A minibinder against a leukotriene A4 hydrolase C-terminal domain

The target is a tetrapod protein containing a peptidase M1 leukotriene A4 hydrolase/aminopeptidase C-terminal domain. Its sequence, which may cover only one domain, is: MKPADELADLWSSSPLNMQDIGKMDVSSWKTYQMIYFLDQVLAKSPLPPGNVEELGKYYTKISEATNAELRLRWAQIVLKNDYQDHFSKVRDFLYCQVCEWEM

The starting design is a 94-residue minibinder: DNYKNGFLYFYVYKKIGGQLIGVFVAKSKNKKIYRVAALIVKPSGKTEFIRKQFNSLSELKSFLSSIGISLSDLKSSEAEEGFLKIILNEDDDD

Folding the sequences together gives this model.
Amino acid sequence: MKPADELADLWSSSPLNMQDIGKMDVSSWKTYQMIYFLDQVLAKSPLPPGNVEELGKYYTKISEATNAELRLRWAQIVLKNDYQDHFSKVRDFLYCQVCEWEM
Amino acid sequence: DNYKNGFLYFYVYKKIGGQLIGVFVAKSKNKKIYRVAALIVKPSGKTEFIRKQFNSLSELKSFLSSIGISLSDLKSSEAEEGFLKIILNEDDDD
């Protein structure tokens, strides 16, 4: 079963089918499942206009993640979809990668 | 903040045809250390995340050129003033 693939397909549709998206509960997903989902979204990007904005608003656990693997994927998705409202998150991720170099 | 941990920096976002690049560069204020984190989305959709450290400005400039970052990109970028002077006017790190 690949529910992450189905969810990525739903988020790549135009118009978005929020009823079907709402049926897929991600609250119990582990980090590796989220990473896989985001990798599928990235592979399907660029998405139709506005879809990444809606995705980021719908899943704050992704768009506001503190986990570096999730932050990396969100940054890639933001860039690939030209989601300029979140370019600051891309910059902040890259800043951390150079300024936290020496632990 | 942009000045944390004693680094000079610049950041630039650039579109080149179908390629997208976000680059953050930091230089230690007191040492010949340049650090780069770059996130690149190629026209094919392939993404690359690059972290590199250099001990010379020449190496840094060569890397930036290899990913398509030019002097005009630096002028329009978010940059700490001291770093811009180093990048734009002096080639003094060996």

The target's site is mostly helical. L72, A75, L79, F87, V90, F93 and L94 form a hydrophobic patch, accompanied by Y95, V98 and W101 and by polar residues such as Q76, K80, D82, R91 and Q97. The binder meets this surface with four strands. All structures and effects described here come from computation, not experiment. Each variant is compared with the parent sequence, meaning the best design so far.

Let's talk about N2->A + A37->Q + V41->Q. It is predicted to hurt binding severely. In the parent, A37 and V41 on the third strand rest against target L94 and K80 respectively, while loop residue N2 has no lasting contact. The variant cannot be placed reliably on the target. A polar glutamine may be unwelcome beside L94, but the three replacements are not tested separately.

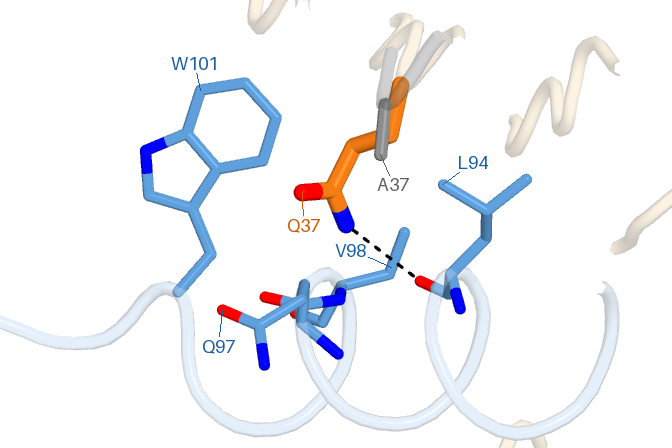
Binder A37->Q near target L94, Q97, V98 and W101, with the old side chain gray, the new one orange and target residues blue. In every panel, a dashed line is a polar contact in that particular model; the discussion ignores those that don't recur across predictions.

According to the prediction, the L39->F variant binds far worse than the parent sequence. Binder L39, on the third strand, nestles among target A75, L79 and L94, and with phenylalanine no dependable binding arrangement emerges. Both side chains are hydrophobic, so the likely problem is fitting a larger, rigid ring.

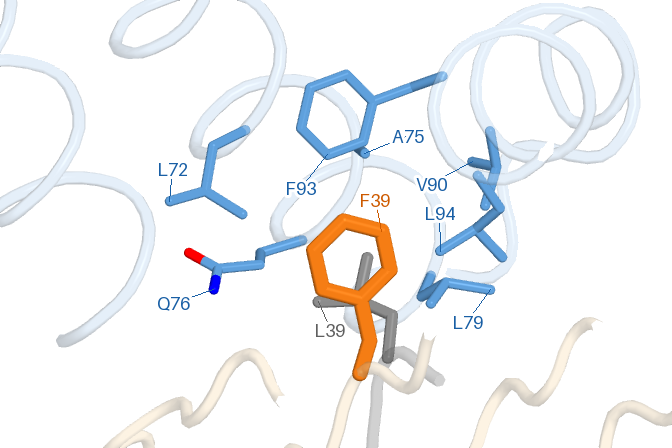
Binder L39->F among target A75, L79, F93 and L94.

Incorporating N5->Y + Y11->Q + A38->V is expected to leave affinity about the same. Binder position 11, on the first strand, gives up its packing against target R91. The new loop tyrosine only grazes target V98, and position 38 still just brushes target L94. The contact with R91 therefore seems dispensable here.

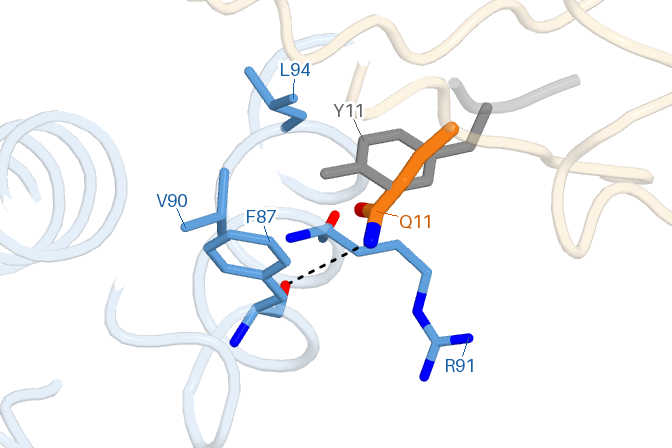
Binder Y11->Q near target F87, V90, R91 and L94.

The modelled interface after Y9->Q + Y11->A + G45->Y is plausibly as stable as before. Binder position 9 has no consistent contact in either form, and position 11 again lets go of target R91. On the fourth strand, the backbone hydrogen bond from G45 to target K80 gives way to a glancing touch. Neither lost contact appears essential, although the replacements could offset one another.

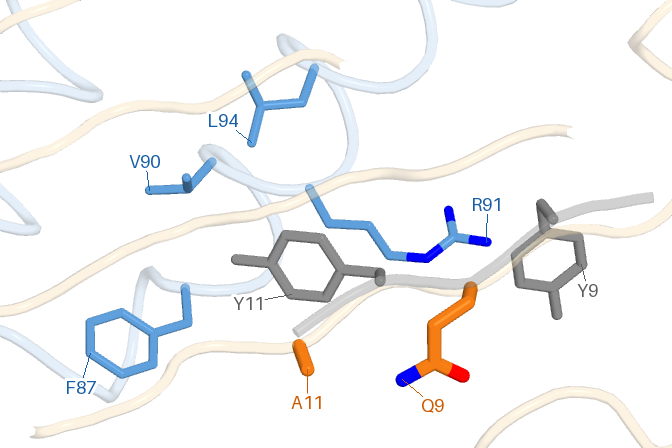
Binder Y11->A and Y9->Q with target F87, V90, R91 and L94.

Predicted binding by the A38->W variant trails that of the parent sequence. Alanine and tryptophan alike hardly reach target L94 from this third-strand position, so the contacts do not explain the loss. Side chains alternate faces along a strand, and since binder positions 37 and 39 face the target, the tryptophan may crowd the binder's own interior.

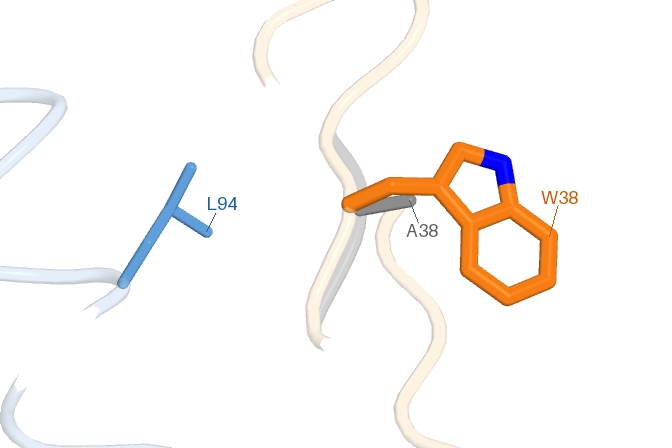
Binder A38->W with target L94.

Let's talk about G22->M. It is predicted to help binding. Binder G22, on the second strand, has no side chain and only skims target L79 and L94. Methionine packs against both and also reaches target F87 and V90. Its flexible, nonpolar chain probably fills a vacant space over the hydrophobic patch. This variant becomes the parent sequence.

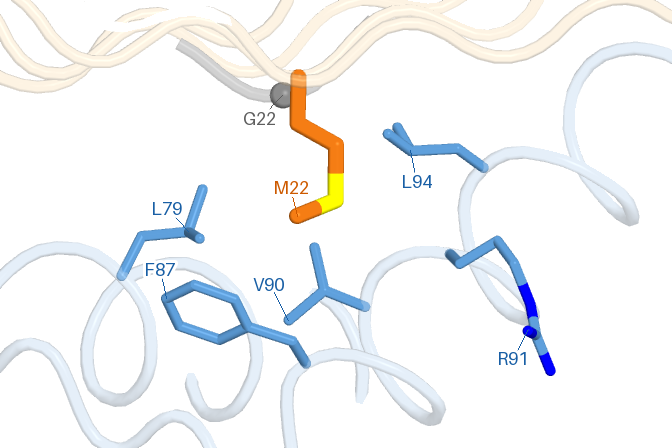
Binder G22->M among target L79, F87, V90 and L94.

According to the prediction, the Y9->E + A38->I + F49->A variant binds far worse than the new parent. Binder F49, on the fourth strand, lies against target L72, F93, L94 and Q97, and alanine keeps none of this. Binder Y9 covers target Y95, V98 and C99 in this parent, whereas glutamate only brushes Y95. Position 38 remains marginal. Removing two aromatic rings from a largely nonpolar surface is the likely cost.

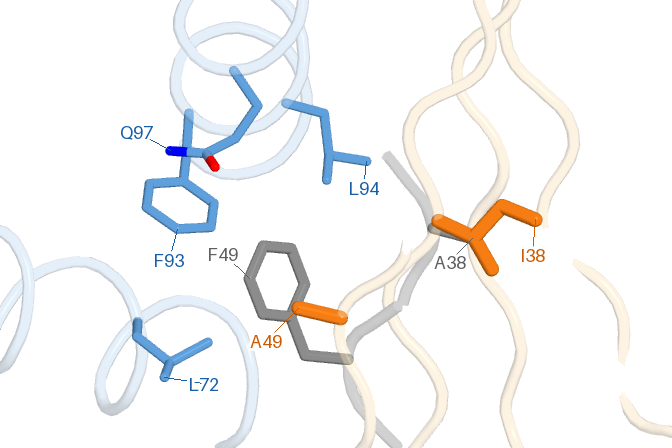
Binder F49->A and A38->I with target L72, F93, L94 and Q97.

Incorporating Y9->V + A37->W + K52->Y is expected to reduce affinity sharply. In the parent, Y9 covers target Y95, V98 and C99, A37 sits against target L94, and K52 grazes target W101. The variant yields no trustworthy complex. Both larger residues tried at position 37 accompany such a failure, which suggests limited room, though neither is tested alone.

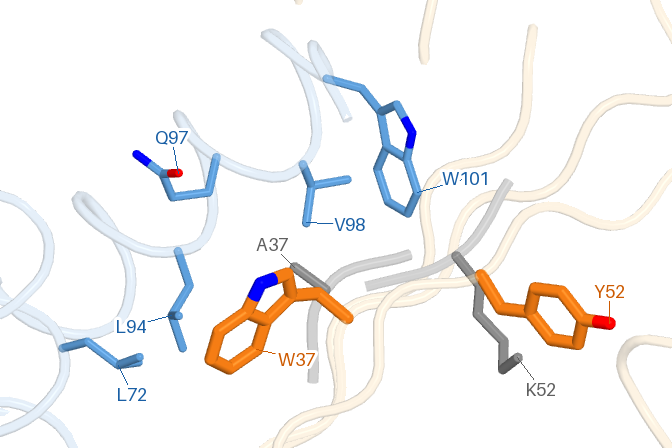
Binder A37->W and K52->Y with target L94, Q97, V98 and W101.

The modelled interface after Y11->E + R51->V + Q53->F is plausibly much less stable. On the fourth strand, R51 hydrogen bonds to the backbone of target Q97 and leans on Q97 and W101, while valine scarcely reaches Q97. Binder F53 still packs against W101 but lacks glutamine's hydrogen bond to it. New salt bridges, from binder E11 to target R91 and binder K15 to target D82, apparently cannot compensate.

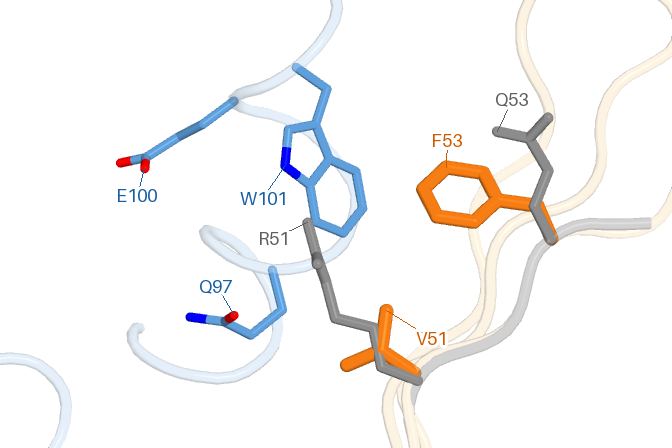
Binder R51->V and Q53->F near target Q97, E100 and W101.

Predicted binding by the M22->E + R35->D + K52->Y variant falls far behind that of the parent. Binder E22 keeps contact with target V90 and L94 but loses L79 and F87, and it brings a charge onto the hydrophobic patch. On the third strand, R35 packs against target V98 and W101, whereas aspartate sits near the like charge of target E102. Binder Y52 makes no stable contact. Charge burial and repulsion may both contribute.

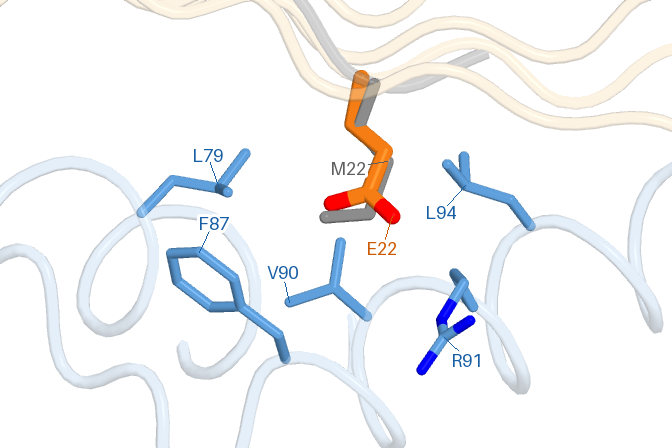
Binder M22->E among target L79, F87, V90 and L94.

Let's talk about K15->Y + R35->F + L84->D. It is predicted to hurt binding. Binder F35 preserves the packing against target V98 and W101, position 15 loses only a faint touch on target D82, and helical position 84 stays out of contact. Elsewhere, however, binder Y9 loses its hold on target Y95, V98 and C99, so the harm may be indirect.

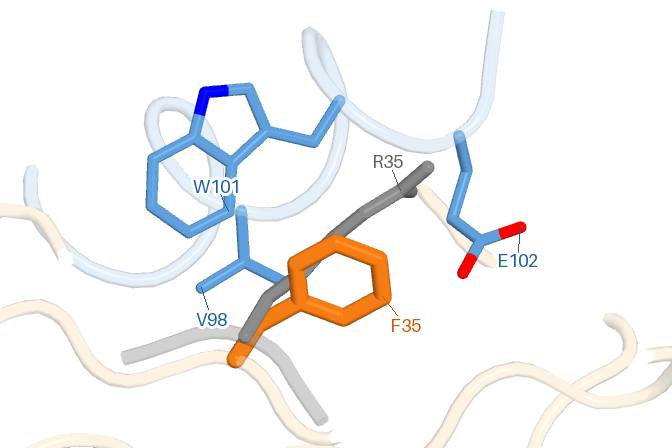
Binder R35->F near target V98, W101 and E102.

According to the prediction, the K15->E + R51->L + F83->I variant binds worse than the parent. Binder E15 and I83 do not engage the target. L51 retains the packing against target Q97 and W101 but cannot hydrogen bond to the Q97 backbone, and the bond from binder Q53 to W101 also disappears. As with valine, a nonpolar side chain seems an incomplete substitute for arginine here.

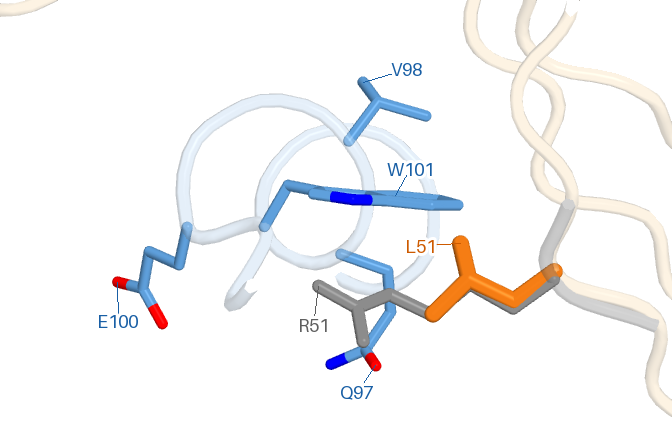
Binder R51->L near target Q97, V98, E100 and W101.

Incorporating F49->E is expected to reduce affinity greatly. Glutamate gains a hydrogen bond to target Q97 but surrenders the ring's packing against target L72, F93, L94 and Q97. Binder L39 also loses contact with L94, and binder Y9 with target C99. This single replacement isolates position 49 and suggests that a hydrogen bond cannot repay the lost hydrophobic contact.

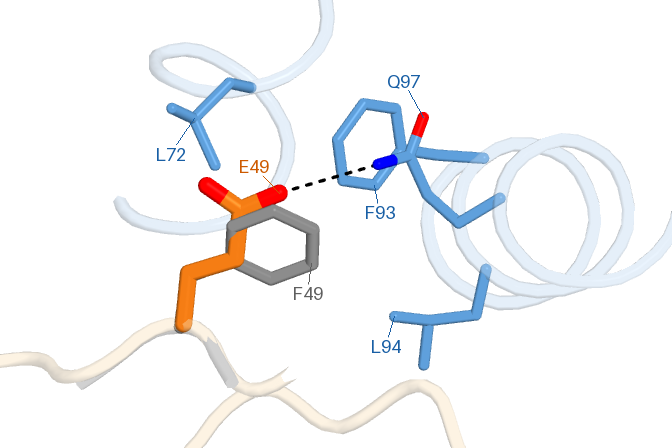
Binder F49->E among target L72, F93, L94 and Q97.

The modelled interface after L20->K + F24->A + L39->I is plausibly more stable. On the second strand, L20 only skims target L79, whereas lysine hydrogen bonds to the backbone of target L79 and K80 and forms a salt bridge with D82. A positive charge suits this spot, where a helix gives way to an acidic loop residue.

Binder A24 still meets target L94 and Y95, though no longer R91, and binder Y11 now reaches Y95 too. I39 keeps leucine's contacts with target A75, L79 and L94 and adds Q76 and F93, perhaps because its branching fits better. The credit cannot be divided among the replacements, and all three join M22 in the parent sequence.

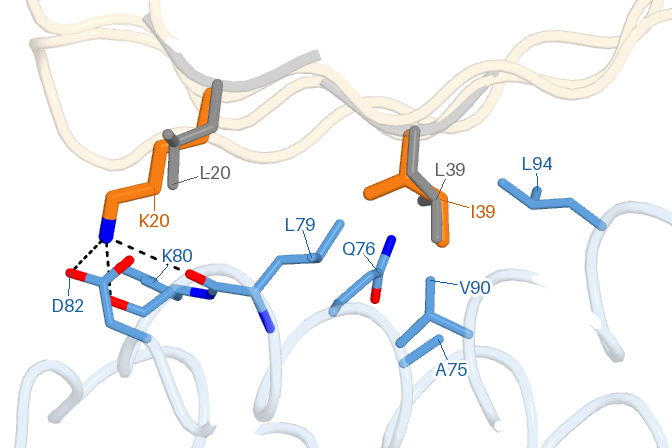
Binder L39->I and L20->K with target A75, Q76, L79, K80, D82 and L94.

Predicted binding by the Y9->R + F10->L + M22->L variant trails that of this parent. Binder M22 spans target L79, F87, V90, R91 and L94, while leucine holds only L79 and V90. Binder R9 keeps target Y95 and C99 but loses V98, and position 10 remains peripheral. Methionine's reach may matter as well as its hydrophobicity, though the other replacements could share the blame.

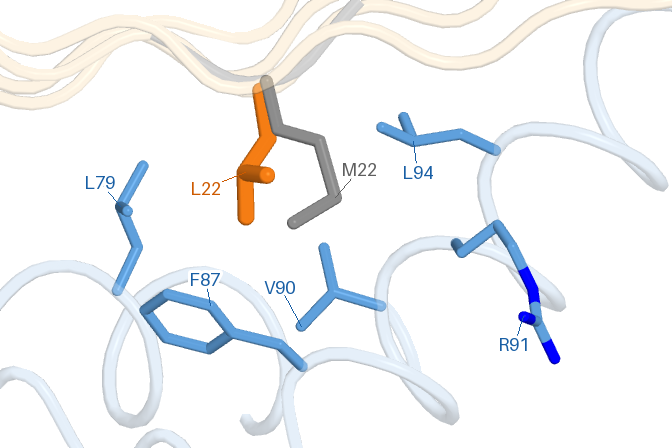
Binder M22->L among target L79, F87, V90, R91 and L94.

Let's talk about K15->N + R35->L + I39->Y. It is predicted to hurt binding badly. Binder Y39 adds target L72 and V90 to isoleucine's contacts, yet polar links vanish. Binder positions 15 and 20 lose their salt bridges to target D82, L35 lacks arginine's hydrogen bond to the target V98 backbone, and binder T47 loses its bond to target Q76. Together with the earlier phenylalanine, this suggests that a ring at position 39 is too bulky, however much it touches.

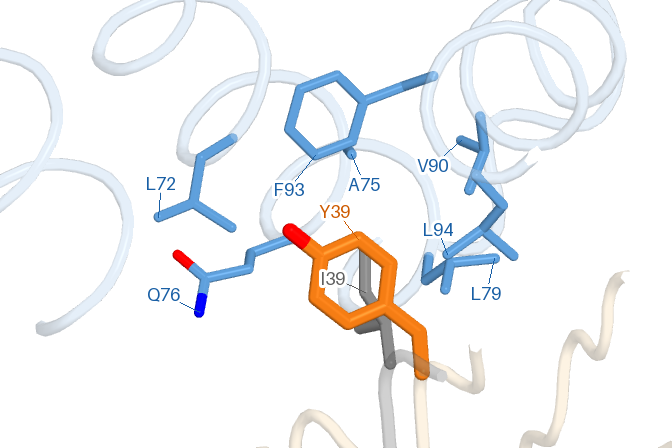
Binder I39->Y among target L72, Q76, L79, V90, F93 and L94.

According to the prediction, the A24->R + A26->K + K52->S variant binds worse than the parent. The second-strand alanines lie against target L94, Y95 and V98. Their longer successors extend that packing, with K26 reaching target C99, but R24 approaches the positive charge of target R91. Binder S52 loses only a faint touch on target W101. Repulsion may be responsible, along with contacts lost by binder Y9, Y11 and T47.

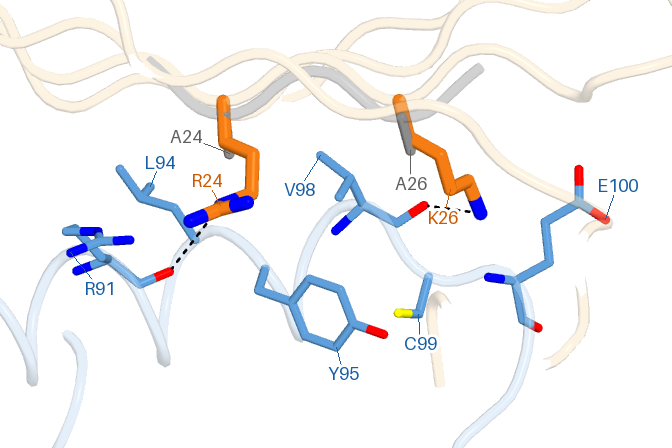
Binder A24->R and A26->K with target R91, L94, Y95, V98 and C99.

Incorporating V23->I is expected to reduce affinity. Either residue on the second strand merely brushes target L94, so direct contact offers no explanation. Elsewhere, binder M22, A37 and I39 lose their packing against target R91, L94 and F93 respectively. The added bulk may shift how the sheet sits.

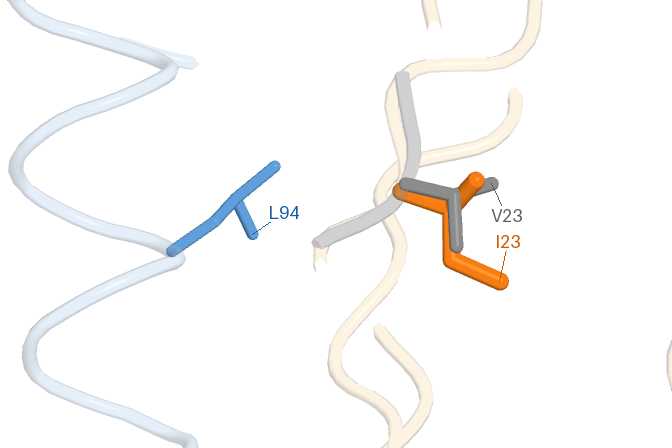
Binder V23->I with target L94.

The best design overall carries L20->K + G22->M + F24->A + L39->I. It is predicted to bind far better than the starting design, with a confidently modelled interface. Its sequence is: DNYKNGFLYFYVYKKIGGQKIMVAVAKSKNKKIYRVAAIIVKPSGKTEFIRKQFNSLSELKSFLSSIGISLSDLKSSEAEEGFLKIILNEDDDD

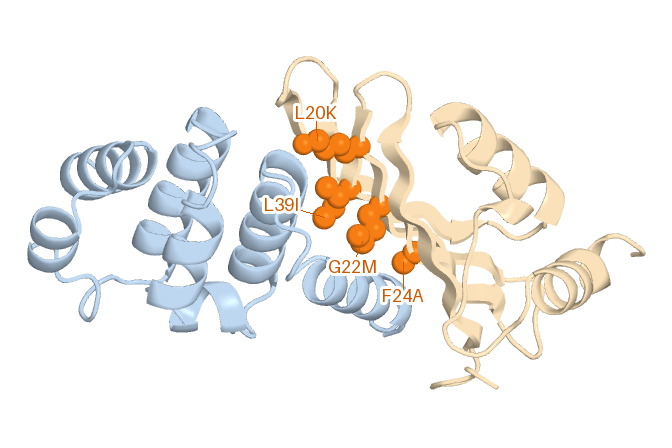
The final complex, with the target pale blue, the binder pale orange and side chains that differ from the start as orange spheres.

The predictions favor a sheet that covers the target's hydrophobic patch with well-fitted nonpolar side chains: methionine at binder position 22, phenylalanine at 49, and isoleucine or leucine at 39. Single replacements support the importance of all three positions. Evidence from combined replacements, which is less certain, favors alanine at 24, 26 and 37 and tyrosine at 9. It also favors polar links around the patch, with lysine at 20 facing target D82, and arginines at 35 and 51 packing against target W101 while bonding to the backbone nearby.

The predictions argue against aromatic rings at binder position 39, acidic residues on the hydrophobic patch, and like charges beside target R91 or E102. They also counsel care with added bulk at binder positions 23 and 38, where a side chain that hardly meets the target can still weaken predicted binding.